# Reading a nanobody interface with a KaiC-like protein

The target is a KaiC-like domain-containing protein from Thermococci, possibly a single domain of it. The binder, a nanobody, meets it along a loop flanked by helices.

Target sequence: MVSEVIKTGIREIDEALGGGLINRGTLLISYDKRSLGWVIAGRVLKNLMKYDAVGVIFNVTLPLSKLMLRAKYLGIDIDEEGEKGNLYIVDLFGSKHGILYDKQYVYQITDWHDETALPKLIRLSQEIFSRIPKNKLIVVIVVTLEGLYHEFGEEFMNNAIKAAFAGFEKGQLDGLNMVMISLLNREAVPDTINAWLYTINDQVIEFTSHLTPEGFEETILIPKSSIPGFKVKCYTTKIAEKEDINIF

Starting nanobody: QVQLVESGGALVQPGGSLRLSCAASGFTVRDSTMRWYRQAPGKEREWVAYILRDDDSTSYEDSVKGRFTISRDDARNTVYLQMNSLKPEDTAVYYCAKNQKSIDGTPYNSWGQGTQVTVSS

A model of the two together, with the target as the first chain:
């Protein structure tokens, strides 16, 4: 049984969101060019997988080898988790570049055409979801929205987002427990795209990184959370020091 | 056409050793990541080990690390699983597998018929 509010296991994030992630909801992680946004998403995934959640990563712009290296630094062995059925990859990078990965947990388009790619990606995503027991939480991570915008263009991105919202509606009707976490370097897209992405997500966390004489700090602003009783919060914390991740 | 034929399964005593073979035809084992799975009665099929295409890197499920070794013989187009220090919980049908992509991009495994390993009492 999965609760309606799902704790990430990172106390500062859970408090800032007003309790945690909204089950069947969407979270935007918005960061600047110096931010450790992927690290935060990876730690949330690792924490939730300890409680039997299944990860589904949309790999947009990274070669799979680079994604796997970054995950390994976070203590996630993608090959092992994939072989165990705990992790799936929907790979756009290899699909668009004609690179097929010989891995049973990687779903790809084998014959890329711009006009048919999105329907095929939707079908592959539905195939993955049908294989996951309905009593398990599905954690979808999109790596990244600025990659999607720059590699595939605004029209493709808009249509992909519409398809994701339709998929969430269908998943809710089918009884799925799912959260979607999207990564955005907000400096890498126009302000109008930022405004739209902030509007359509149920929860938004802004990370702004800065170096001080005392060390590395993150300013966290939560401009939006749809949890009842939420009040906008802004605080500064040393998230990297409070977690077991020793990256960078 | 892809074919995989497992052999070498037997009844053994705890602490014993076995070597399983997977003879492949219809493709070259060097060009594929090859995997072993096993299925105990009433349980789902579980991954045991793999050997990567090209560079021979290997990985193992935690319960078999240090006891099992996957290898291949390119000249015979055959994959092996050497199983040492066998335990009753290793009792299962062992399958060799080759990952493939369907035309729509969905990954699936081609399986052999399996070979029964029984570790008694």
């Amino acid at each position: 049984m999965v609760s309606e509010v799902i704790k990430t296991g990172i106390r500062e994030i859970d408090e800032a969101l007003g309790g945690g992630l909204i089950n069947r909801g969407t979270l935007l992680i918005s960061y600047d060019k110096r931010s450790l946004g992927w690290v935060i998403a990876g730690r949330v995934l690792k924490n939730l997988m300890k409680y039997d959640a299944v990860g589904v990563i949309f790999n947009v712009t990274l070669p799979l080898s680079k994604l796997m290296l970054r995950a390994k630094y976070l203590g996630i062995d993608i090959d092992e988790e994939g072989e165990k059925g705990n992790l799936y990859i929907v790979d756009l990078f290899g699909s668009k570049h004609g690179i097929l990965y010989d891995k049973q947990y990687v779903y790809q388009i084998t014959d890329w055409h711009d006009e048919t790619a999105l329907p095929k990606l939707i079908r592959l995503s539905q195939e993955i979801f049908s294989r996951i027991p309905k009593n398990k939480l599905i954690v979808v991570i999109v790596v990244t929205l600025e990659g999607l915008y720059h590699e595939f263009g605004e029209e493709f991105m808009n249509n992909a987002i519409k398809a994701a919202f339709a998929g969430f509606e269908k998943g809710q009707l089918d009884g799925l427990n799912m959260v979607m976490i999207s990564l955005l370097n907000r400096e890498a897209v126009p302000d109008t795209i930022n405004a739209w992405l902030y509007t359509i997500n149920d929860q938004v966390i802004e990370f702004t990184s800065h170096l001080t004489p005392e060390g590395f700090e993150e300013t966290i602003l939560i401009p939006k959370s749809s949890i009842p009783g939420f009040k906008v919060k802004c605080y500064t914390t040393k998230i990297a020091e409070k977690e077991d991740i020793n990256i960078f | 056409q892809v074919q995989l034929v497992e052999s070498g399964g037997a009844l053994v005593q705890p602490g014993g050793s076995l070597r399983l073979s997977c003879a492949a035809s219809g493709f070259t084992v060097r060009d594929s990541t090859m995997r072993w799975y096993r299925q105990a009665p009433g349980k789902e099929r579980e991954w045991v080990a793999y050997i990567l295409r090209d560079d021979d890197s290997t990985s193992y499920e935690d319960s078999v690390k240090g006891r099992f070794t996957i290898s291949r013989d390119d000249a015979r187009n055959t994959v092996y699983l050497q199983m040492n220090s066998l335990k009753p919980e290793d009792t299962a049908v062992y399958y060799c597998a080759k990952n493939q992509k369907s035309i729509d991009g969905t990954p699936y495994n081609s399986w052999g018929q399996g070979t029964q390993v029984t570790v008694s009492s």

Every complex here is modelled, and every binding outcome is a prediction drawn from those models rather than a measurement. Numbering runs sequentially along each chain, without an antibody scheme.

The target's loop spans Leu100 to Thr110, with acidic Asp79, Glu80 and Glu83 on one neighbouring helix and Arg123, Glu127 and Arg131 on another. Each step makes one or more swaps in the template, the best binder so far.

## CDR1 and the charged contacts

Is S32A bad news for binding? Yes, binding is predicted to weaken. The binder's Ser32 only grazes target Asp102, yet the alanine variant has no reliable placement. So faint a contact does not explain the loss.

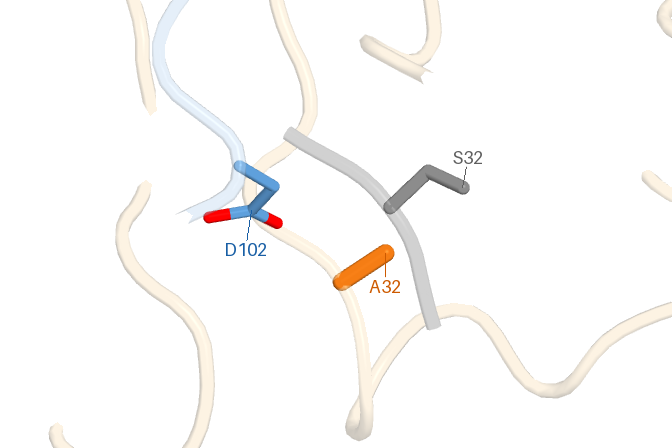
S32A beside target Asp102, with the old side chain gray, the new one orange and the target blue. Here and below, any dashes link polar atoms that lie close in one sampled model; the text follows the consensus of the predictions, so the two can differ.

Would you expect T33L, R53Q and D104K to loosen the binder's hold? Yes, the predicted hold loosens greatly. In the template, Thr33 hydrogen-bonds to target Asp102, Arg53 brushes it, and Asp104 forms a salt bridge with target Arg123. Losing a hydroxyl and bringing two positive charges together could both hurt, though the variant's position is uncertain.

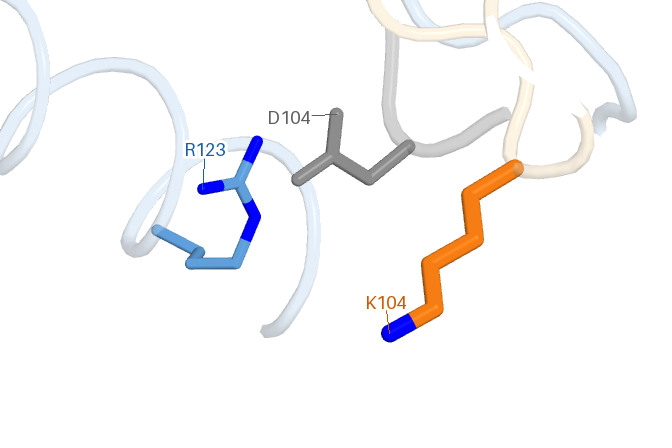
D104K near target Arg123, with the variant laid onto the template's pose.

Following K101D, D104L and P107I, how does the binder compare with the template? It is predicted to bind far worse, with no settled pose. Binder Lys101 donates hydrogen bonds to the target loop's backbone, which aspartate cannot do. Leucine cannot keep the salt bridge, and isoleucine replaces a rigid proline resting on target Gln104, Val106 and Tyr107. Any of these could matter.

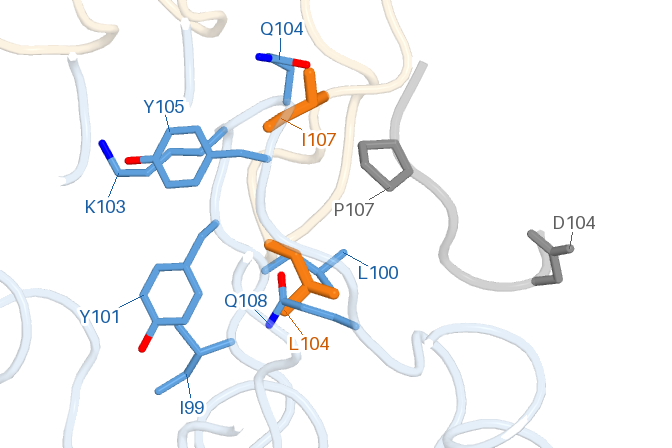
P107I and D104L overlaid on the template's pose, with target residues including Leu100, Gln104 and Gln108.

Are R53K, D104E and N109D worth making? Probably not; binding is predicted to fall. Binder Arg53 and Asn109 only skim target Asp102 and Gln104, respectively. Glutamate keeps the charge facing target Arg123 but adds length, which might spoil the fit. Without a dependable pose, the cause stays open.

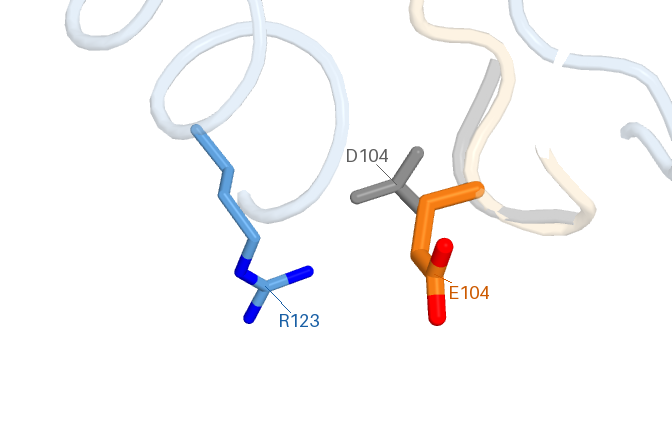
D104E beside target Arg123.

## Around the target's Gln104

Are R35Y, K101R and N109L bad news for binding? No, they are predicted to be good news, and all three enter the template. Binder Tyr35 trades arginine's salt bridge with target Glu83 for a hydrogen bond, lies against Glu83 and Gln104, and bonds to the latter's backbone. Binder Arg101 keeps bonds to the backbone of target Tyr101 and Val106, loses the one to Lys103, and shifts its packing from Gln108 to Leu100 and Thr110.

Binder Leu109 settles against target Gln104, which asparagine hardly reached. Broader packing may outweigh the losses, including the backbone bond between binder Gly105 and target Gln108, but no single swap can take the credit.

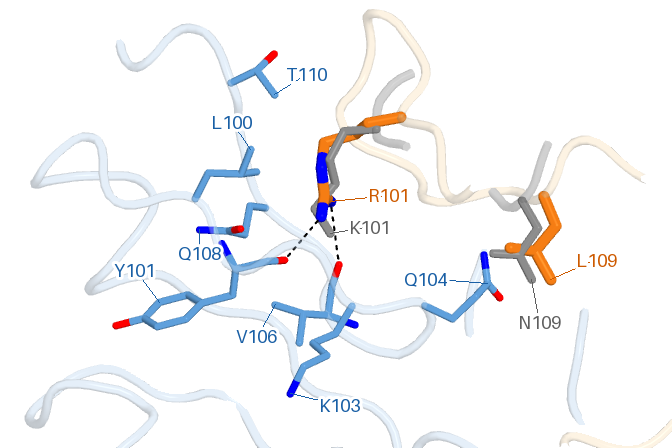
K101R and N109L with target loop residues including Leu100, Gln104 and Thr110.

Would you expect Y108Q to loosen the hold? Yes, the computed hold is much looser. Binder Tyr108 has only a glancing contact with target Gln104, and glutamine makes no lasting one. The ring may instead support the shape of CDR3, since the contacts alone cannot explain so large a drop.

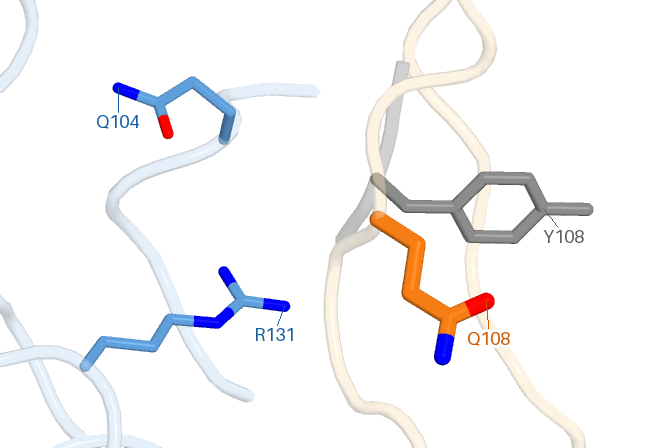
Y108Q with target Gln104 and Arg131.

After Y108M, how does binding compare with the template's? It is predicted to be worse. The backbone of binder Met108 gains a hydrogen bond to target Gln104, and binder Asn99 gains one to the backbone of target Asp102, so the loss has no obvious source. Perhaps hydrophobic methionine replaces the ring's support better than glutamine does, though incompletely.

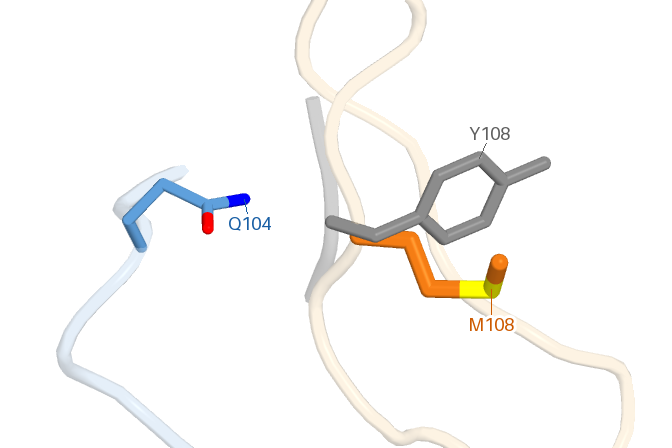
Y108M beside target Gln104.

Is T33K worth a try? Probably not; a large fall in binding is predicted. Lysine reaches target Glu83 for a salt bridge but gives up threonine's hydrogen bonds to target Asp102. Binder Tyr35, Tyr50 and Arg53 also lose contacts with the target loop. A short polar side chain holding that loop appears more valuable than the new charge pair.

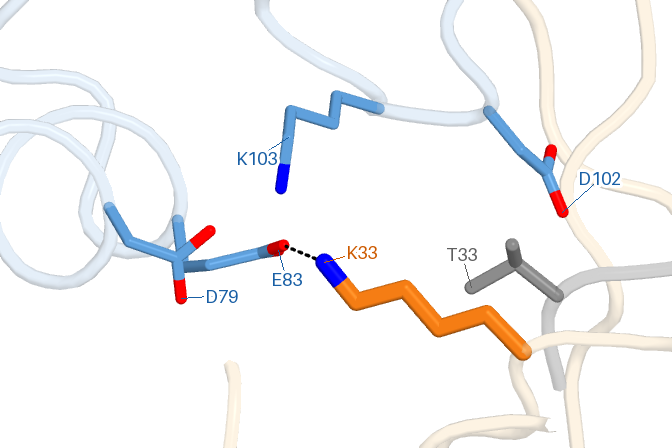
T33K among target Asp79, Glu83, Asp102 and Lys103.

Does L109T spell bad news for binding? Yes, very bad news in the prediction, which yields no trustworthy pose. Binder Leu109 leans on target Gln104, and the shorter, beta-branched threonine may be unable to cover that surface.

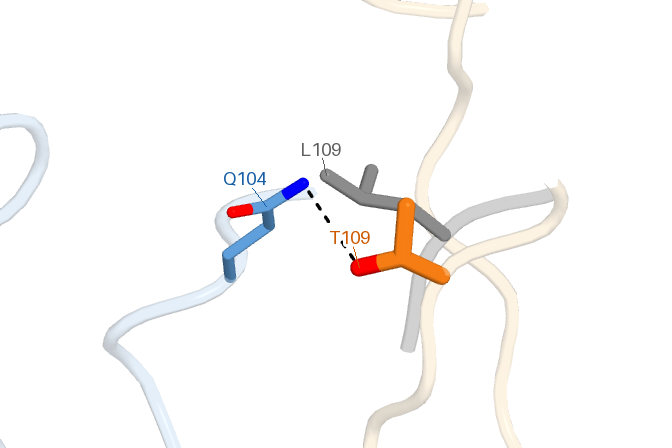
L109T beside target Gln104.

Should S57T, I103R and L109N loosen the hold? Yes, it is predicted to loosen sharply. Binder position 57 makes no steady contact either way, while position 103 loses its backbone bond to target Thr110. Binder Asn109 hydrogen-bonds to target Gln104 in place of leucine's packing. Binder Thr33 and Tyr35 also lose bonds to the target backbone, and a new bond from binder Arg101 to target Gln108 apparently cannot compensate.

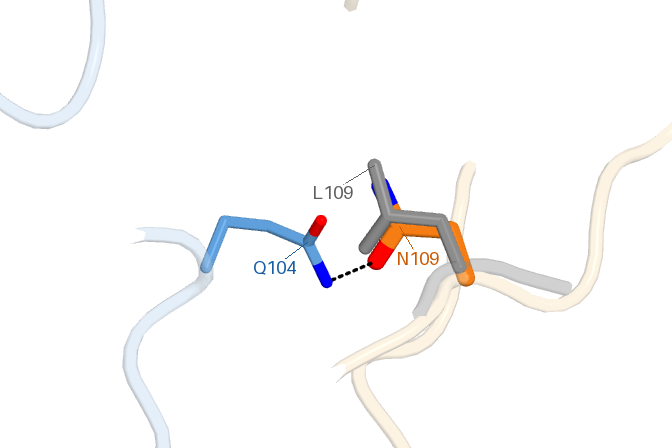
L109N beside target Gln104.

## The target loop and its flanking helices

With R53N, G105N and Y108I, how does the binder measure up to the template? Its predicted binding is far worse, and its placement is unclear. The swaps shorten a side chain resting on target Asp102, add one where binder Gly105 skirts target Gln108 and Leu124, and remove the binder's Tyr108 ring. That removal is costly even alone, and crowding may add to it.

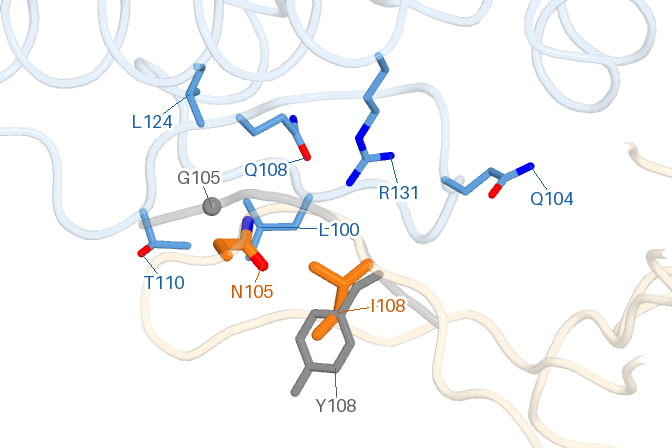
G105N and Y108I with target residues including Gln104, Gln108 and Leu124.

Are Y35R, R101K and T106V worth it? Probably not; binding is expected to drop. Binder Val106 keeps threonine's contact with target Glu127 and adds one with Tyr107. Binder Arg35 regains the salt bridge to target Glu83 but lacks tyrosine's packing, while Lys101 lets go of target Leu100 and Thr110. Binder Tyr50 also loses its bonds to target Asp79 and Lys103. These losses may outweigh the gains.

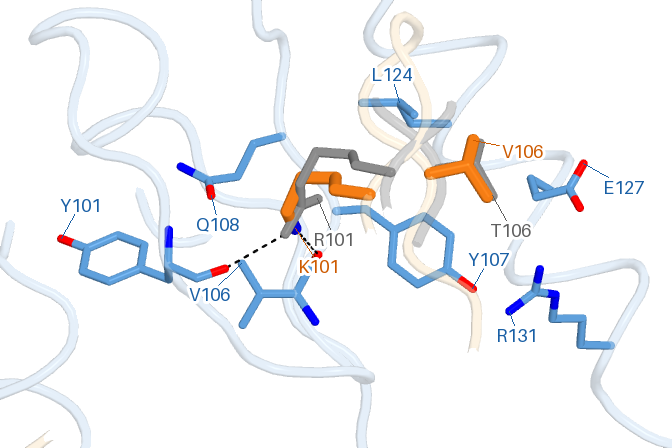
R101K and T106V with target residues including Tyr101, Tyr107 and Glu127.

Are Y35F, Y50R and G105S bad news? Yes, predicted binding suffers heavily, and no convincing pose emerges. Phenylalanine lacks a hydroxyl to bond with target Glu83. Arginine suits the acidic helix in charge, but displaces the binder's Tyr50 ring from target Asp79, Glu83 and Lys103. Serine may also restrict CDR3, so the blame cannot be assigned.

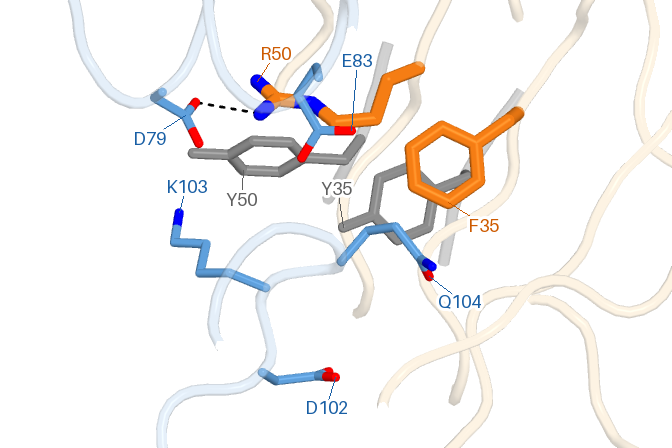
Y50R and Y35F with target residues including Asp79, Glu83 and Lys103.

Would you expect R101K, I103Y and T106V to loosen the hold? Yes, the modelled hold weakens. Binder Tyr103 preserves the backbone bond to target Thr110, and Val106 again touches target Tyr107 and Glu127. Binder Lys101 packs against target Gln108 instead of Leu100 and Thr110, while binder Tyr35, Trp47 and Tyr50 all shed contacts. Arginine may be preferable at 101, but that swap is not isolated.

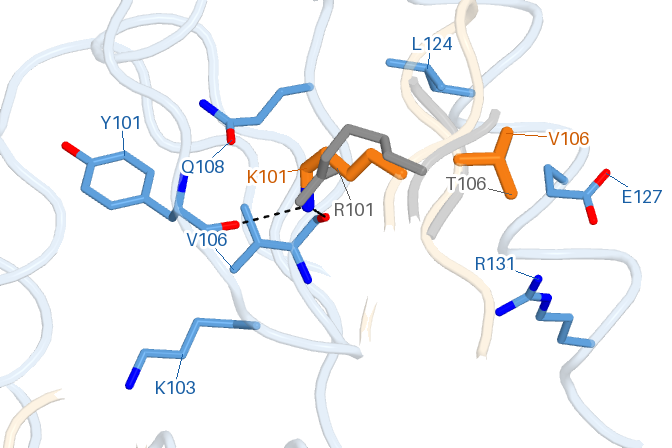
R101K and T106V with target residues including Tyr101, Gln108 and Glu127.

Following Y35I, Y50E and G105Y, how does binding compare? It is predicted to fall far below the template's. Both binder rings against target Glu83 disappear, glutamate brings negative charge toward the acidic helix, and a bulky ring replaces glycine close to the target. Each is a plausible cause, though the pose is too uncertain to tell.

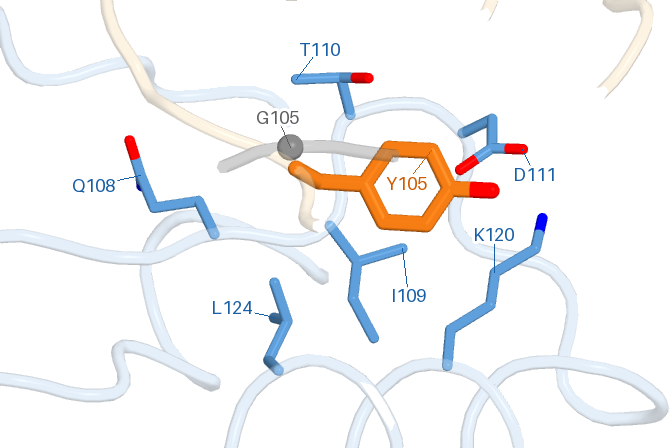
G105Y with target residues including Gln108, Thr110 and Leu124.

Is it worth making Y50Q, N99R and L109N? Probably not; predicted binding drops steeply, leaving no well-defined complex. Binder Asn99 hydrogen-bonds to target Asp102, and arginine may be too long there despite its complementary charge. The other swaps remove the ring on the acidic helix and the leucine against target Gln104.

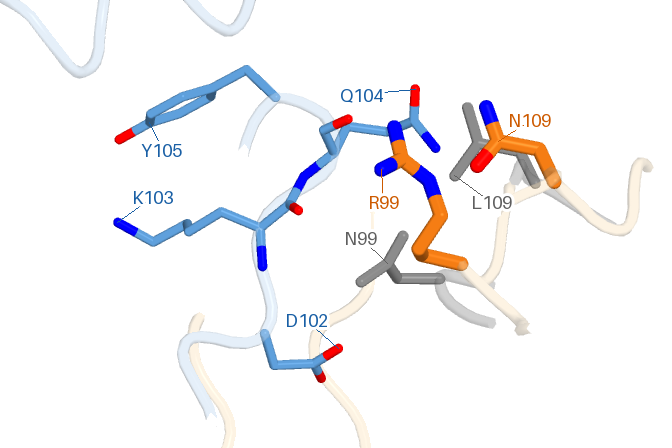
N99R and L109N overlaid on the template's pose, beside target Asp102 through Tyr105.

Is T106A bad news for binding? No, a large gain is predicted, and this variant becomes the template. Binder Thr106 rests on target Glu127, whereas alanine sits against target Tyr107. Binder Gly105 recovers its backbone bond to target Gln108, and binder Thr33 and Arg53 gain packing on target Asp102 and Leu100, respectively.

The smaller side chain may let CDR3 seat more closely. The valine variants also reach target Tyr107 and restore that backbone bond, so those contacts alone do not guarantee a gain, although their accompanying swaps cloud the comparison.

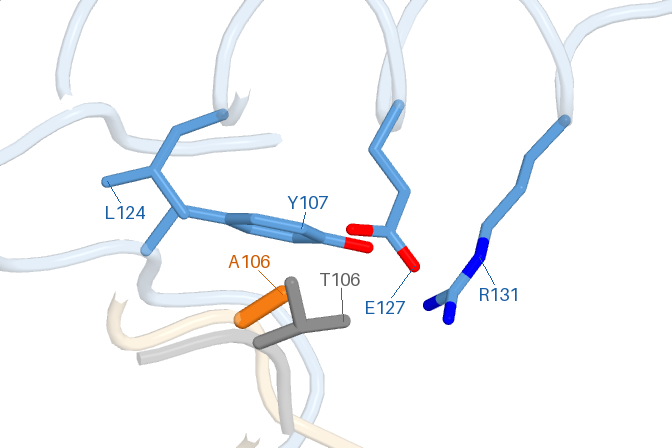
T106A with target Tyr107, Leu124, Glu127 and Arg131.

## The whole interface

The best design carries R35Y, K101R, T106A and N109L. It is predicted to bind far better than the starting nanobody, and its interface is modelled with confidence.

Final nanobody: QVQLVESGGALVQPGGSLRLSCAASGFTVRDSTMYWYRQAPGKEREWVAYILRDDDSTSYEDSVKGRFTISRDDARNTVYLQMNSLKPEDTAVYYCAKNQRSIDGAPYLSWGQGTQVTVSS

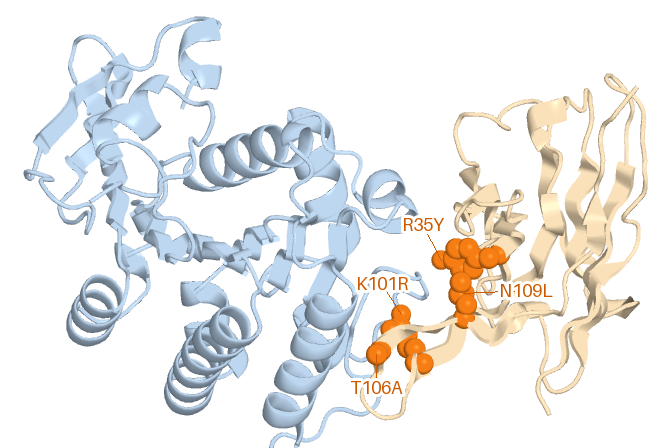
The final complex, with the target pale blue, the binder pale orange and the changed side chains as orange spheres.

The predictions favor a binder that hydrogen-bonds along the target loop and packs closely around it. Single swaps give the clearest guidance: small alanine at binder position 106, threonine at 33 for target Asp102, and leucine at 109 for target Gln104. They also favor keeping binder Ser32 and Tyr108, despite their faint contacts.

Combined swaps suggest, less firmly, tyrosines at binder positions 35 and 50 against the acidic helix, arginine at 101 for the loop backbone, and aspartate at 104 opposite target Arg123, supported by binder Asn99, Gly105 and Pro107. The predictions discourage adding bulk at 105, introducing like charges across the interface, and trading hydrogen bonds to the loop for a salt bridge elsewhere.